Shaping a nanobody against the ParE toxin

The starting design is a nanobody that lays all three of its binding loops against the ParE toxin of a type II toxin-antitoxin system from Bacillota. Structures and binding outcomes here all come from computation, and none has been measured.

Target: MRIEISRQAEKDLAKIEMPIRKRIIKELLDLENSLAGKDIKKLKGEIDRWRLRVGDYHIIMTIDQDKVIILVLHIGHRREIYR

Starting nanobody: QVQLVESGGGLVQAGDSLRLSCAASGRTSIIALVAWFRQAPGKEREFVAAIRWRDGTTYYADSVRGRFTISKDNAKNTVNLRMNSLKSEDTAIYYCAAAVGWDPDDEIPASQFLYWGQGTQVTVSS

Structure prediction before any mutation:
């Protein structure tokens, strides 16, 4: 799998303090090798929306198995996200 | 990981031109921004120029605007810095750096850059 980061996710990452940002980037790069052992959940009611959890942060992404691409859509702190 | 390797530094005379190159390899699809920074002895590392990986938008420090040109070779995953009208004040170690997260409304501080090259020396004599 190849990781691609959306414009919104680039902005989201820029707001996250560097120690946590590094951890999120490492977890994303690990997904290129395997999804195994990651806190990933398919979101109900949406087509091709997945959530990766890293600490207190949720990473929302799409997984295109045909093109072998994971697109990171946005990243947010779970306590800062409203329904 | 992303690896960055600079090349093209050297000793030149004031008024000369020089081209630096930064070859990017590894997980380059995550790069948001590539920048050149420079550090002269006894000074802090300062921003020189940057190019947005996705669309090629360029940014320049005021001290180099009009003299330096940053560009990207998409086929080779390289970022070039053409330096014209060099001055002794341009003497420094030049570093290539890459950021994954970046907001275009923010300044471009070195602390936002996760990946760094080893640097290449540029020396401008009178």
């Amino acid at each position: 799998m190849r990781i691609e980061i959306s414009r919104q996710a680039e902005k989201d990452l820029a707001k996250i303090e560097m120690p946590i940002r590094k951890r999120i980037i490492k977890e994303l790069l690990d997904l290129e090798n395997s999804l195994a052992g990651k806190d990933i959940k398919k979101l109900k009611g949406e087509i091709d929306r997945w959530r990766l959890r890293v600490g207190d942060y949720h990473i929302i992404m799409t997984i295109d198995q045909d093109k072998v691409i994971i697109l990171v859509l946005h990243i947010g702190h779970r306590r800062e996200i409203y329904r | 990981q992303v690896q960055l390797v600079e090349s093209g530094g050297g000793l030149v005379q004031a008024g000369d031109s020089l081209r630096l190159s930064c070859a990017a390899s590894g997980r380059t699809s995550i790069i948001a921004l590539v920048a050149w920074f420079r550090q002269a002895p006894g000074k802090e590392r300062e921003f020189v120029a940057a190019i947005r990986w996705r669309d090629g938008t360029t940014y320049y420090a005021d001290s180099v605007r009009g003299r330096f040109t940053i560009s990207k070779d998409n086929a080779k995953n390289t970022v070039n810095l053409r330096m014209n009208s060099l001055k002794s004040e341009d003497t420094a170690i030049y570093y290539c750096a890459a950021a994954v997260g970046w907001d275009p409304d923010d300044e471009i501080p070195a602390s936002q850059f996760l990946y760094w090259g080893q640097g290449t020396q540029v020396t401008v004599s009178s």

Numbering runs sequentially along each chain and follows no antibody scheme. In CDR1, Ile30 rests against the target's Ile3, Ile5 and Leu29, while Arg27 pairs with its Glu32. In CDR2, Arg52 and Arg54 form salt bridges to the target's Glu10. CDR3 lies across helical residues, including the target's Lys11, Arg21 and Ile25. Each round changes the nanobody and is compared with the baseline, the best design so far.

Q: Ala32 in CDR1 sits against the target's Glu10. What does A32L do?

A: The modelled interaction gets much weaker, and no reliable pose emerges. Leucine is probably too bulky for the space beside Glu10. Alanine stays.

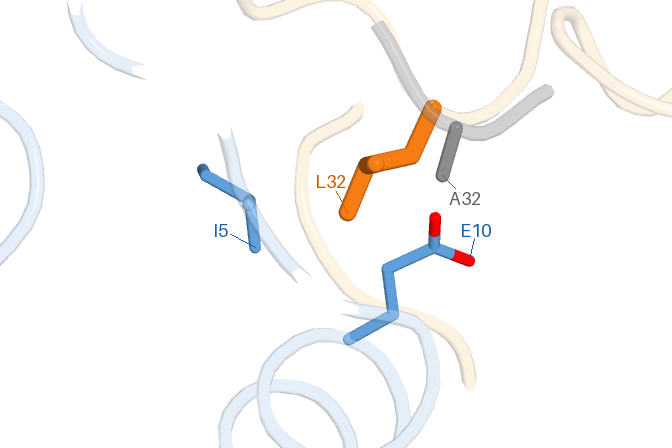
A32L beside the target's Ile5 and Glu10, with the old side chain in gray, the new one in orange and target residues in blue. Here and below, any dashes link polar atoms that lie close in one sampled model; the text follows the consensus of the predictions, so the two can differ.

Q: Trp102 in CDR3 makes a backbone-to-backbone hydrogen bond with the target's Glu10. How does W102F fare?

A: It is expected to help, and joins the baseline. Phe102 keeps the same bond, so the contacts do not explain the gain. Perhaps the smaller ring is easier to accommodate.

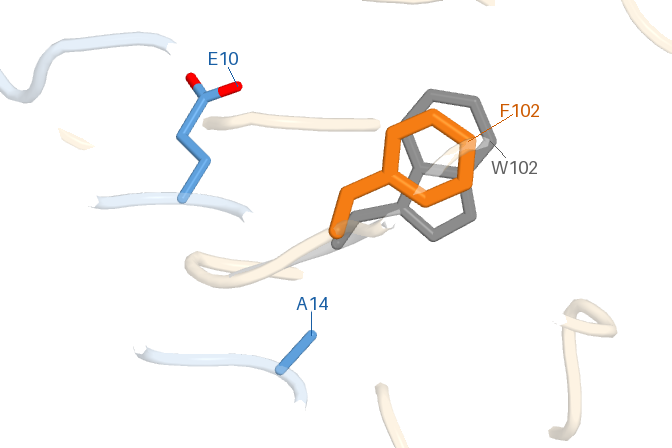
W102F with the target's Glu10 and Ala14.

Q: Val100 in CDR3 packs against the target's Ile25. What follows from V100P?

A: The modelled interaction weakens, so valine stays. Pro100 touches the target's Arg21 as well as Ile25, and the nanobody's Leu114 reaches Met18. However, CDR1 loses its contacts with the target's Arg2 and Ile3. Proline's rigid backbone may shift the whole nanobody, trading one edge of the interface for another.

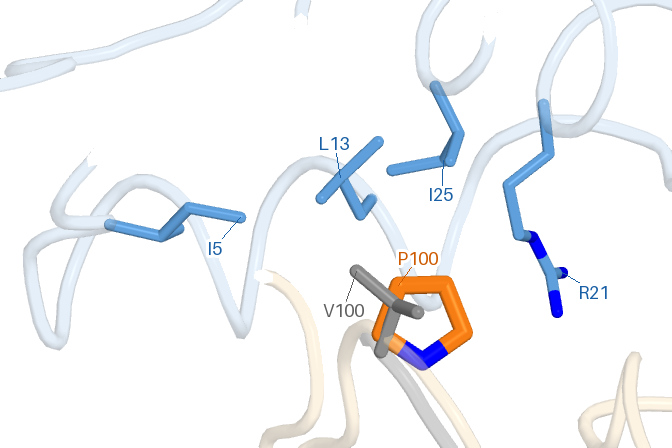
V100P among the target's Ile5, Leu13, Arg21 and Ile25.

Q: Asp106 in CDR3 has no lasting contact with the target. What happens when D106R reverses its charge?

A: Predicted binding is essentially unchanged, and the baseline stands. Arg106 finds no steady partner either, which probably explains the indifference, although the nanobody's Leu114 picks up contact with the target's Ile25.

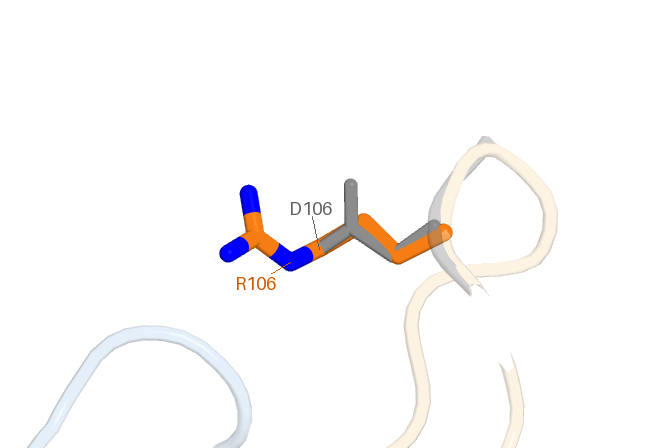
D106R, with no target residue near enough to draw.

Q: Gly101 in CDR3 grazes the target's Glu10, Leu13 and Ala14. What comes of G101D?

A: This is expected to hurt badly and is dropped. The nanobody no longer has a dependable pose. Glycine lets a loop lie very close to a helix, whereas aspartate likely crowds that gap and brings a negative charge near Glu10.

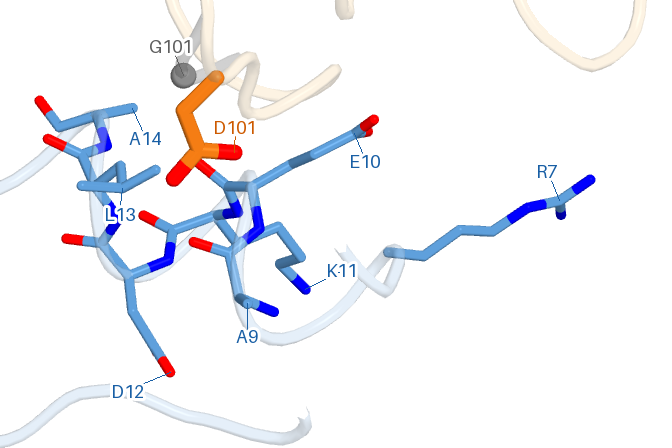
G101D laid onto the baseline's pose, with target residues including Glu10, Leu13 and Ala14.

Q: Tyr115 in CDR3 only brushes the target's Ile25. How does Y115M turn out?

A: The modelled interaction becomes far weaker, and tyrosine is retained. Met115 has no consistent target contact, while the nanobody's Leu114 gains one with Met18. Such small changes hardly explain the loss. The aromatic ring may support the shape of CDR3 itself.

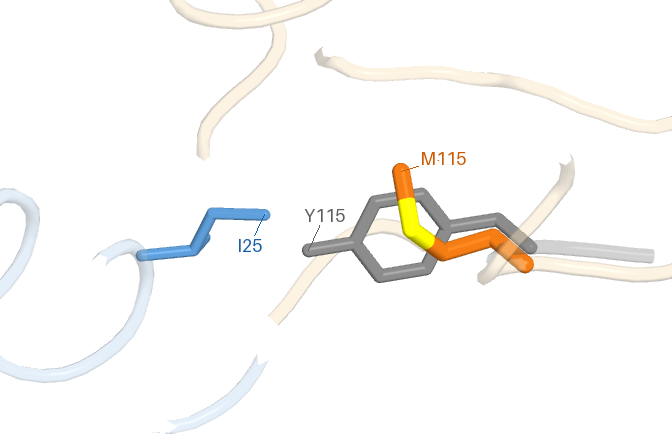
Y115M near the target's Ile25.

Q: Arg54 in CDR2 hydrogen-bonds to the backbone of the target's Ile5. What is the effect of R54Y?

A: It is expected to hurt, so arginine remains. Tyr54 loses that bond and settles on nothing else. Arginine's long, flexible side chain seems better able to deliver a hydrogen-bond donor to the target's strand.

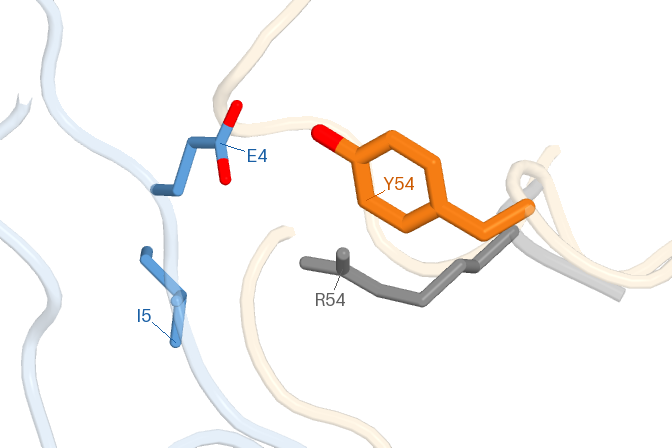
R54Y beside the target's Glu4 and Ile5.

Q: Leu114 in CDR3 leans on the target's Lys22. Where does L114F lead?

A: To a much weaker modelled interaction, with no convincing pose, so the baseline keeps leucine. A broad, rigid ring may simply not fit against this part of the target.

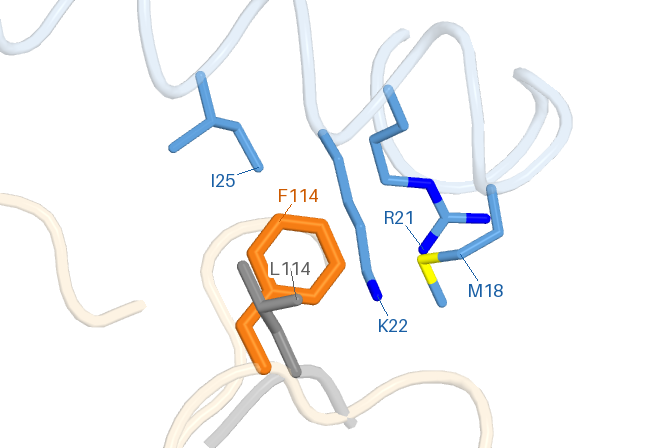
L114F with the target's Met18, Arg21, Lys22 and Ile25.

Q: Return to Gly101, lightly touching the target's Glu10, Leu13 and Ala14. What about G101A?

A: Again the modelled interaction weakens sharply, no trustworthy pose appears, and glycine stays. Alanine adds only a methyl group, so charge alone is unlikely to explain the aspartate result. The position appears to need either the absence of a side chain or glycine's unusual backbone freedom.

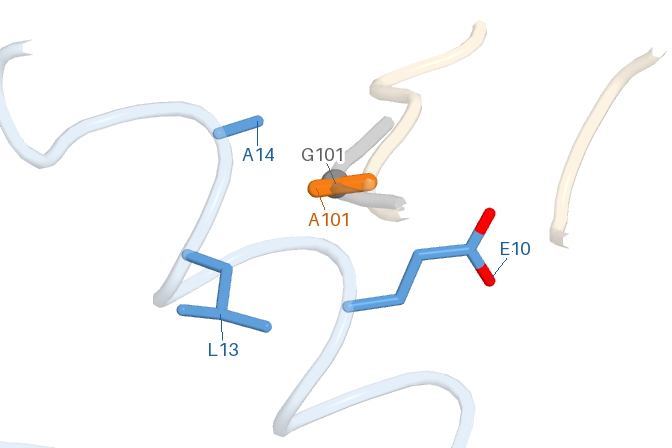
G101A against the target's Glu10, Leu13 and Ala14.

Q: Arg52 in CDR2 forms a salt bridge with the target's Glu10 and lies close to its Arg7. What does R52Y bring?

A: The modelled interaction gets stronger, and the substitution is carried forward. Tyr52 hydrogen-bonds to both Arg7 and Glu10 and packs against Arg7. A neutral ring with a hydroxyl plausibly suits this mixed-charge patch, keeping hold of the glutamate without repelling the arginine.

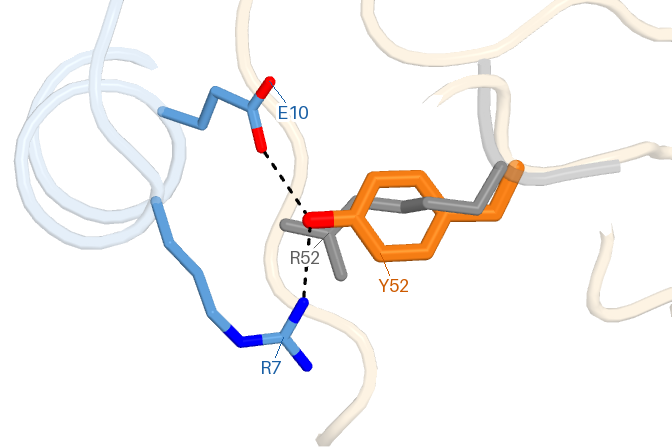
R52Y with the target's Arg7 and Glu10.

Q: With Tyr52 in place, Asp106 still lacks a steady target partner. How does D106R do here?

A: It makes no real difference to predicted binding and is not kept. Arg106 skims the target's Ala14 and Lys15, apparently too lightly to matter.

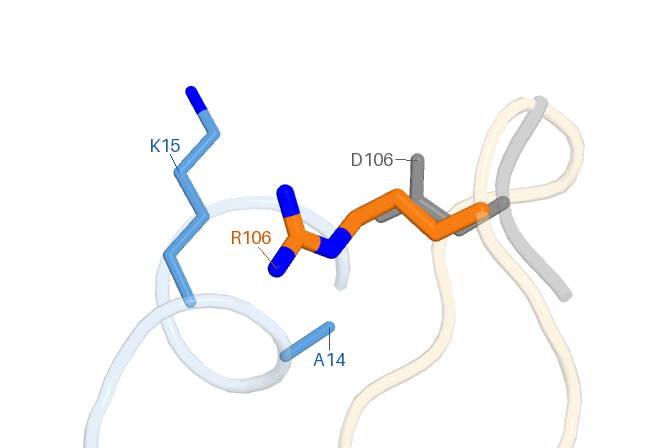
D106R near the target's Ala14 and Lys15.

Q: Pro104 in CDR3 makes glancing contact with the target's Arg7 and Lys11. What results from P104G?

A: The modelled interaction is weaker, and proline stays. Gly104 grazes only Arg7, and the neighbouring Asp103 slips from the target's Lys11 to Ala14. Proline probably holds this stretch in a shape that glycine leaves too loose.

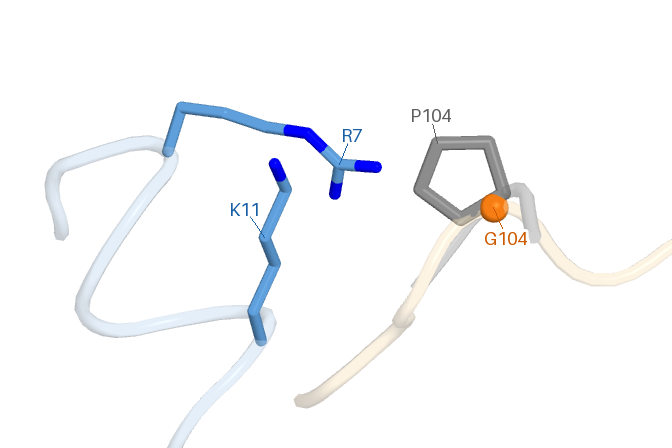
P104G with the target's Arg7 and Lys11.

Q: Leu114 now packs against the target's Lys22 and Ile25. What does L114D do?

A: It is expected to help and enters the baseline. Asp114 still packs against Ile25 and forms a salt bridge with the target's Arg21. Arg21 exchanges its hydrogen bond to the nanobody's Gln112 for a backbone-mediated one with Ser111, and Ser29 loses its bond to the target's Ile3. Taken with the phenylalanine result, this suggests that the basic patch prefers a compact acid to hydrophobic bulk.

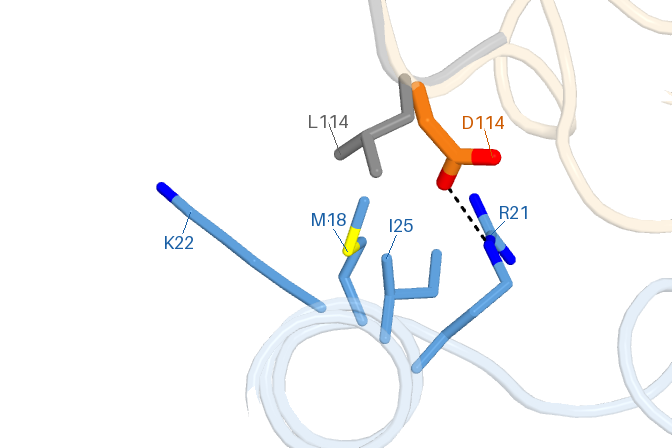
L114D among the target's Met18, Arg21, Lys22 and Ile25.

Q: In this baseline, Asp106 forms a salt bridge with the target's Lys15. What happens with D106R now?

A: Predicted binding holds about level, and aspartate is kept. Arg106 only brushes Lys15, and the nanobody's Asp103 also loses its salt bridge to that lysine. These pairings may be worth little because water competes for exposed charges.

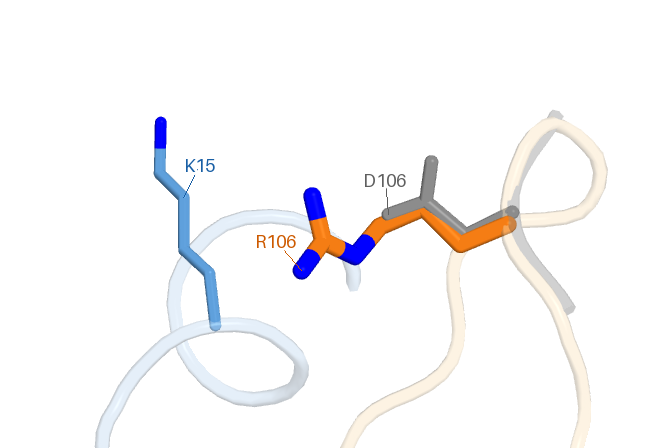
D106R beside the target's Lys15.

Q: Tyr52 hydrogen-bonds to the target's Glu10. How does Y52T compare?

A: The substitution is expected to hurt, so tyrosine remains. Thr52 makes no stable contact, while the nanobody's Arg54 stops packing on the target's Arg7 and Asp106 loses its bridge to Lys15. Threonine has a hydroxyl too, but is probably too short to reach Glu10 as arginine and tyrosine do.

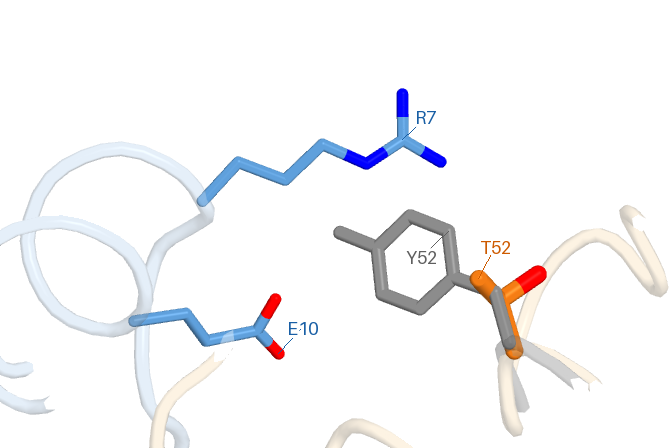
Y52T with the target's Arg7 and Glu10.

Q: Phe113 in CDR3 just touches the target's Arg21. What is the result of F113M?

A: The modelled interaction is about as strong as before, and the baseline is unchanged. Met113 grazes the target's Met18 and Arg21, so either hydrophobic side chain seems adequate in this peripheral spot.

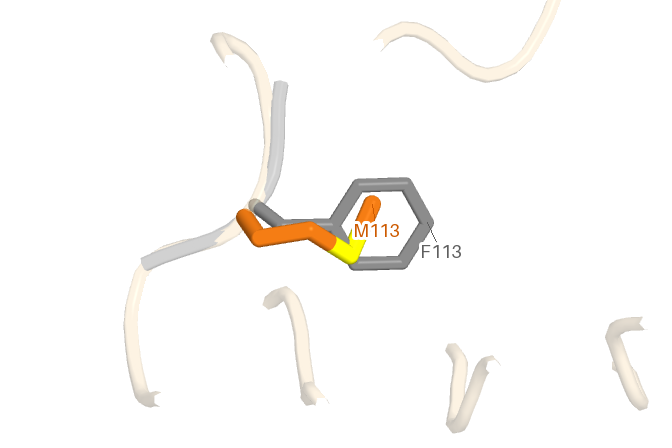
F113M, with no target residue close enough to show.

The best design overall carries W102F + R52Y + L114D. Its predicted binding is much stronger than the starting design's, though the modelled interface is only moderately certain.

Final nanobody: QVQLVESGGGLVQAGDSLRLSCAASGRTSIIALVAWFRQAPGKEREFVAAIYWRDGTTYYADSVRGRFTISKDNAKNTVNLRMNSLKSEDTAIYYCAAAVGFDPDDEIPASQFDYWGQGTQVTVSS

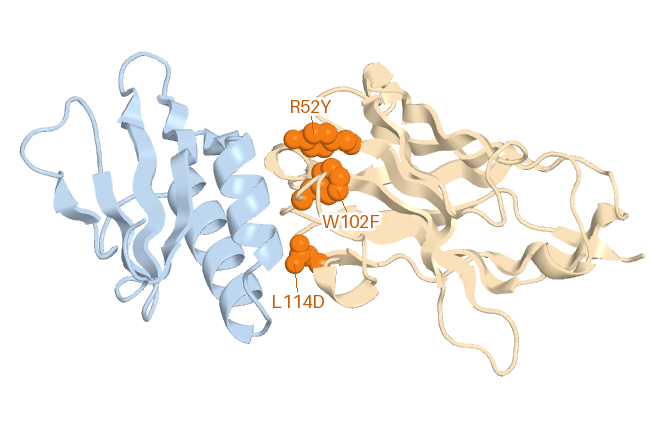
The whole final complex, with the target in pale blue, the nanobody in pale orange and the side chains that differ from the start as orange spheres.

What does this target want from a binder? The predictions favor an interface centred on its Glu10. Around that residue, the nanobody does best with a small Ala32, a long, neutral hydrogen-bonding Tyr52, and Arg54, which also reaches the backbone of the target's Ile5. CDR3 approaches the same helix closely, with glycine at 101, phenylalanine in preference to tryptophan at 102, and proline at 104.

Beyond that centre, the nanobody's Ile30 and Val100 cover the target's hydrophobic Ile5, Leu29, Leu13 and Ile25, and a compact acid at 114 complements its Arg21. Tyr115 is worth keeping despite its light contact, while positions 106 and 113 tolerate the substitutions tried. The predictions argue against added bulk at 32 or 114, a side chain at 101, proline at 100, glycine at 104, tyrosine at 54, and a residue at 52 too short to reach the target.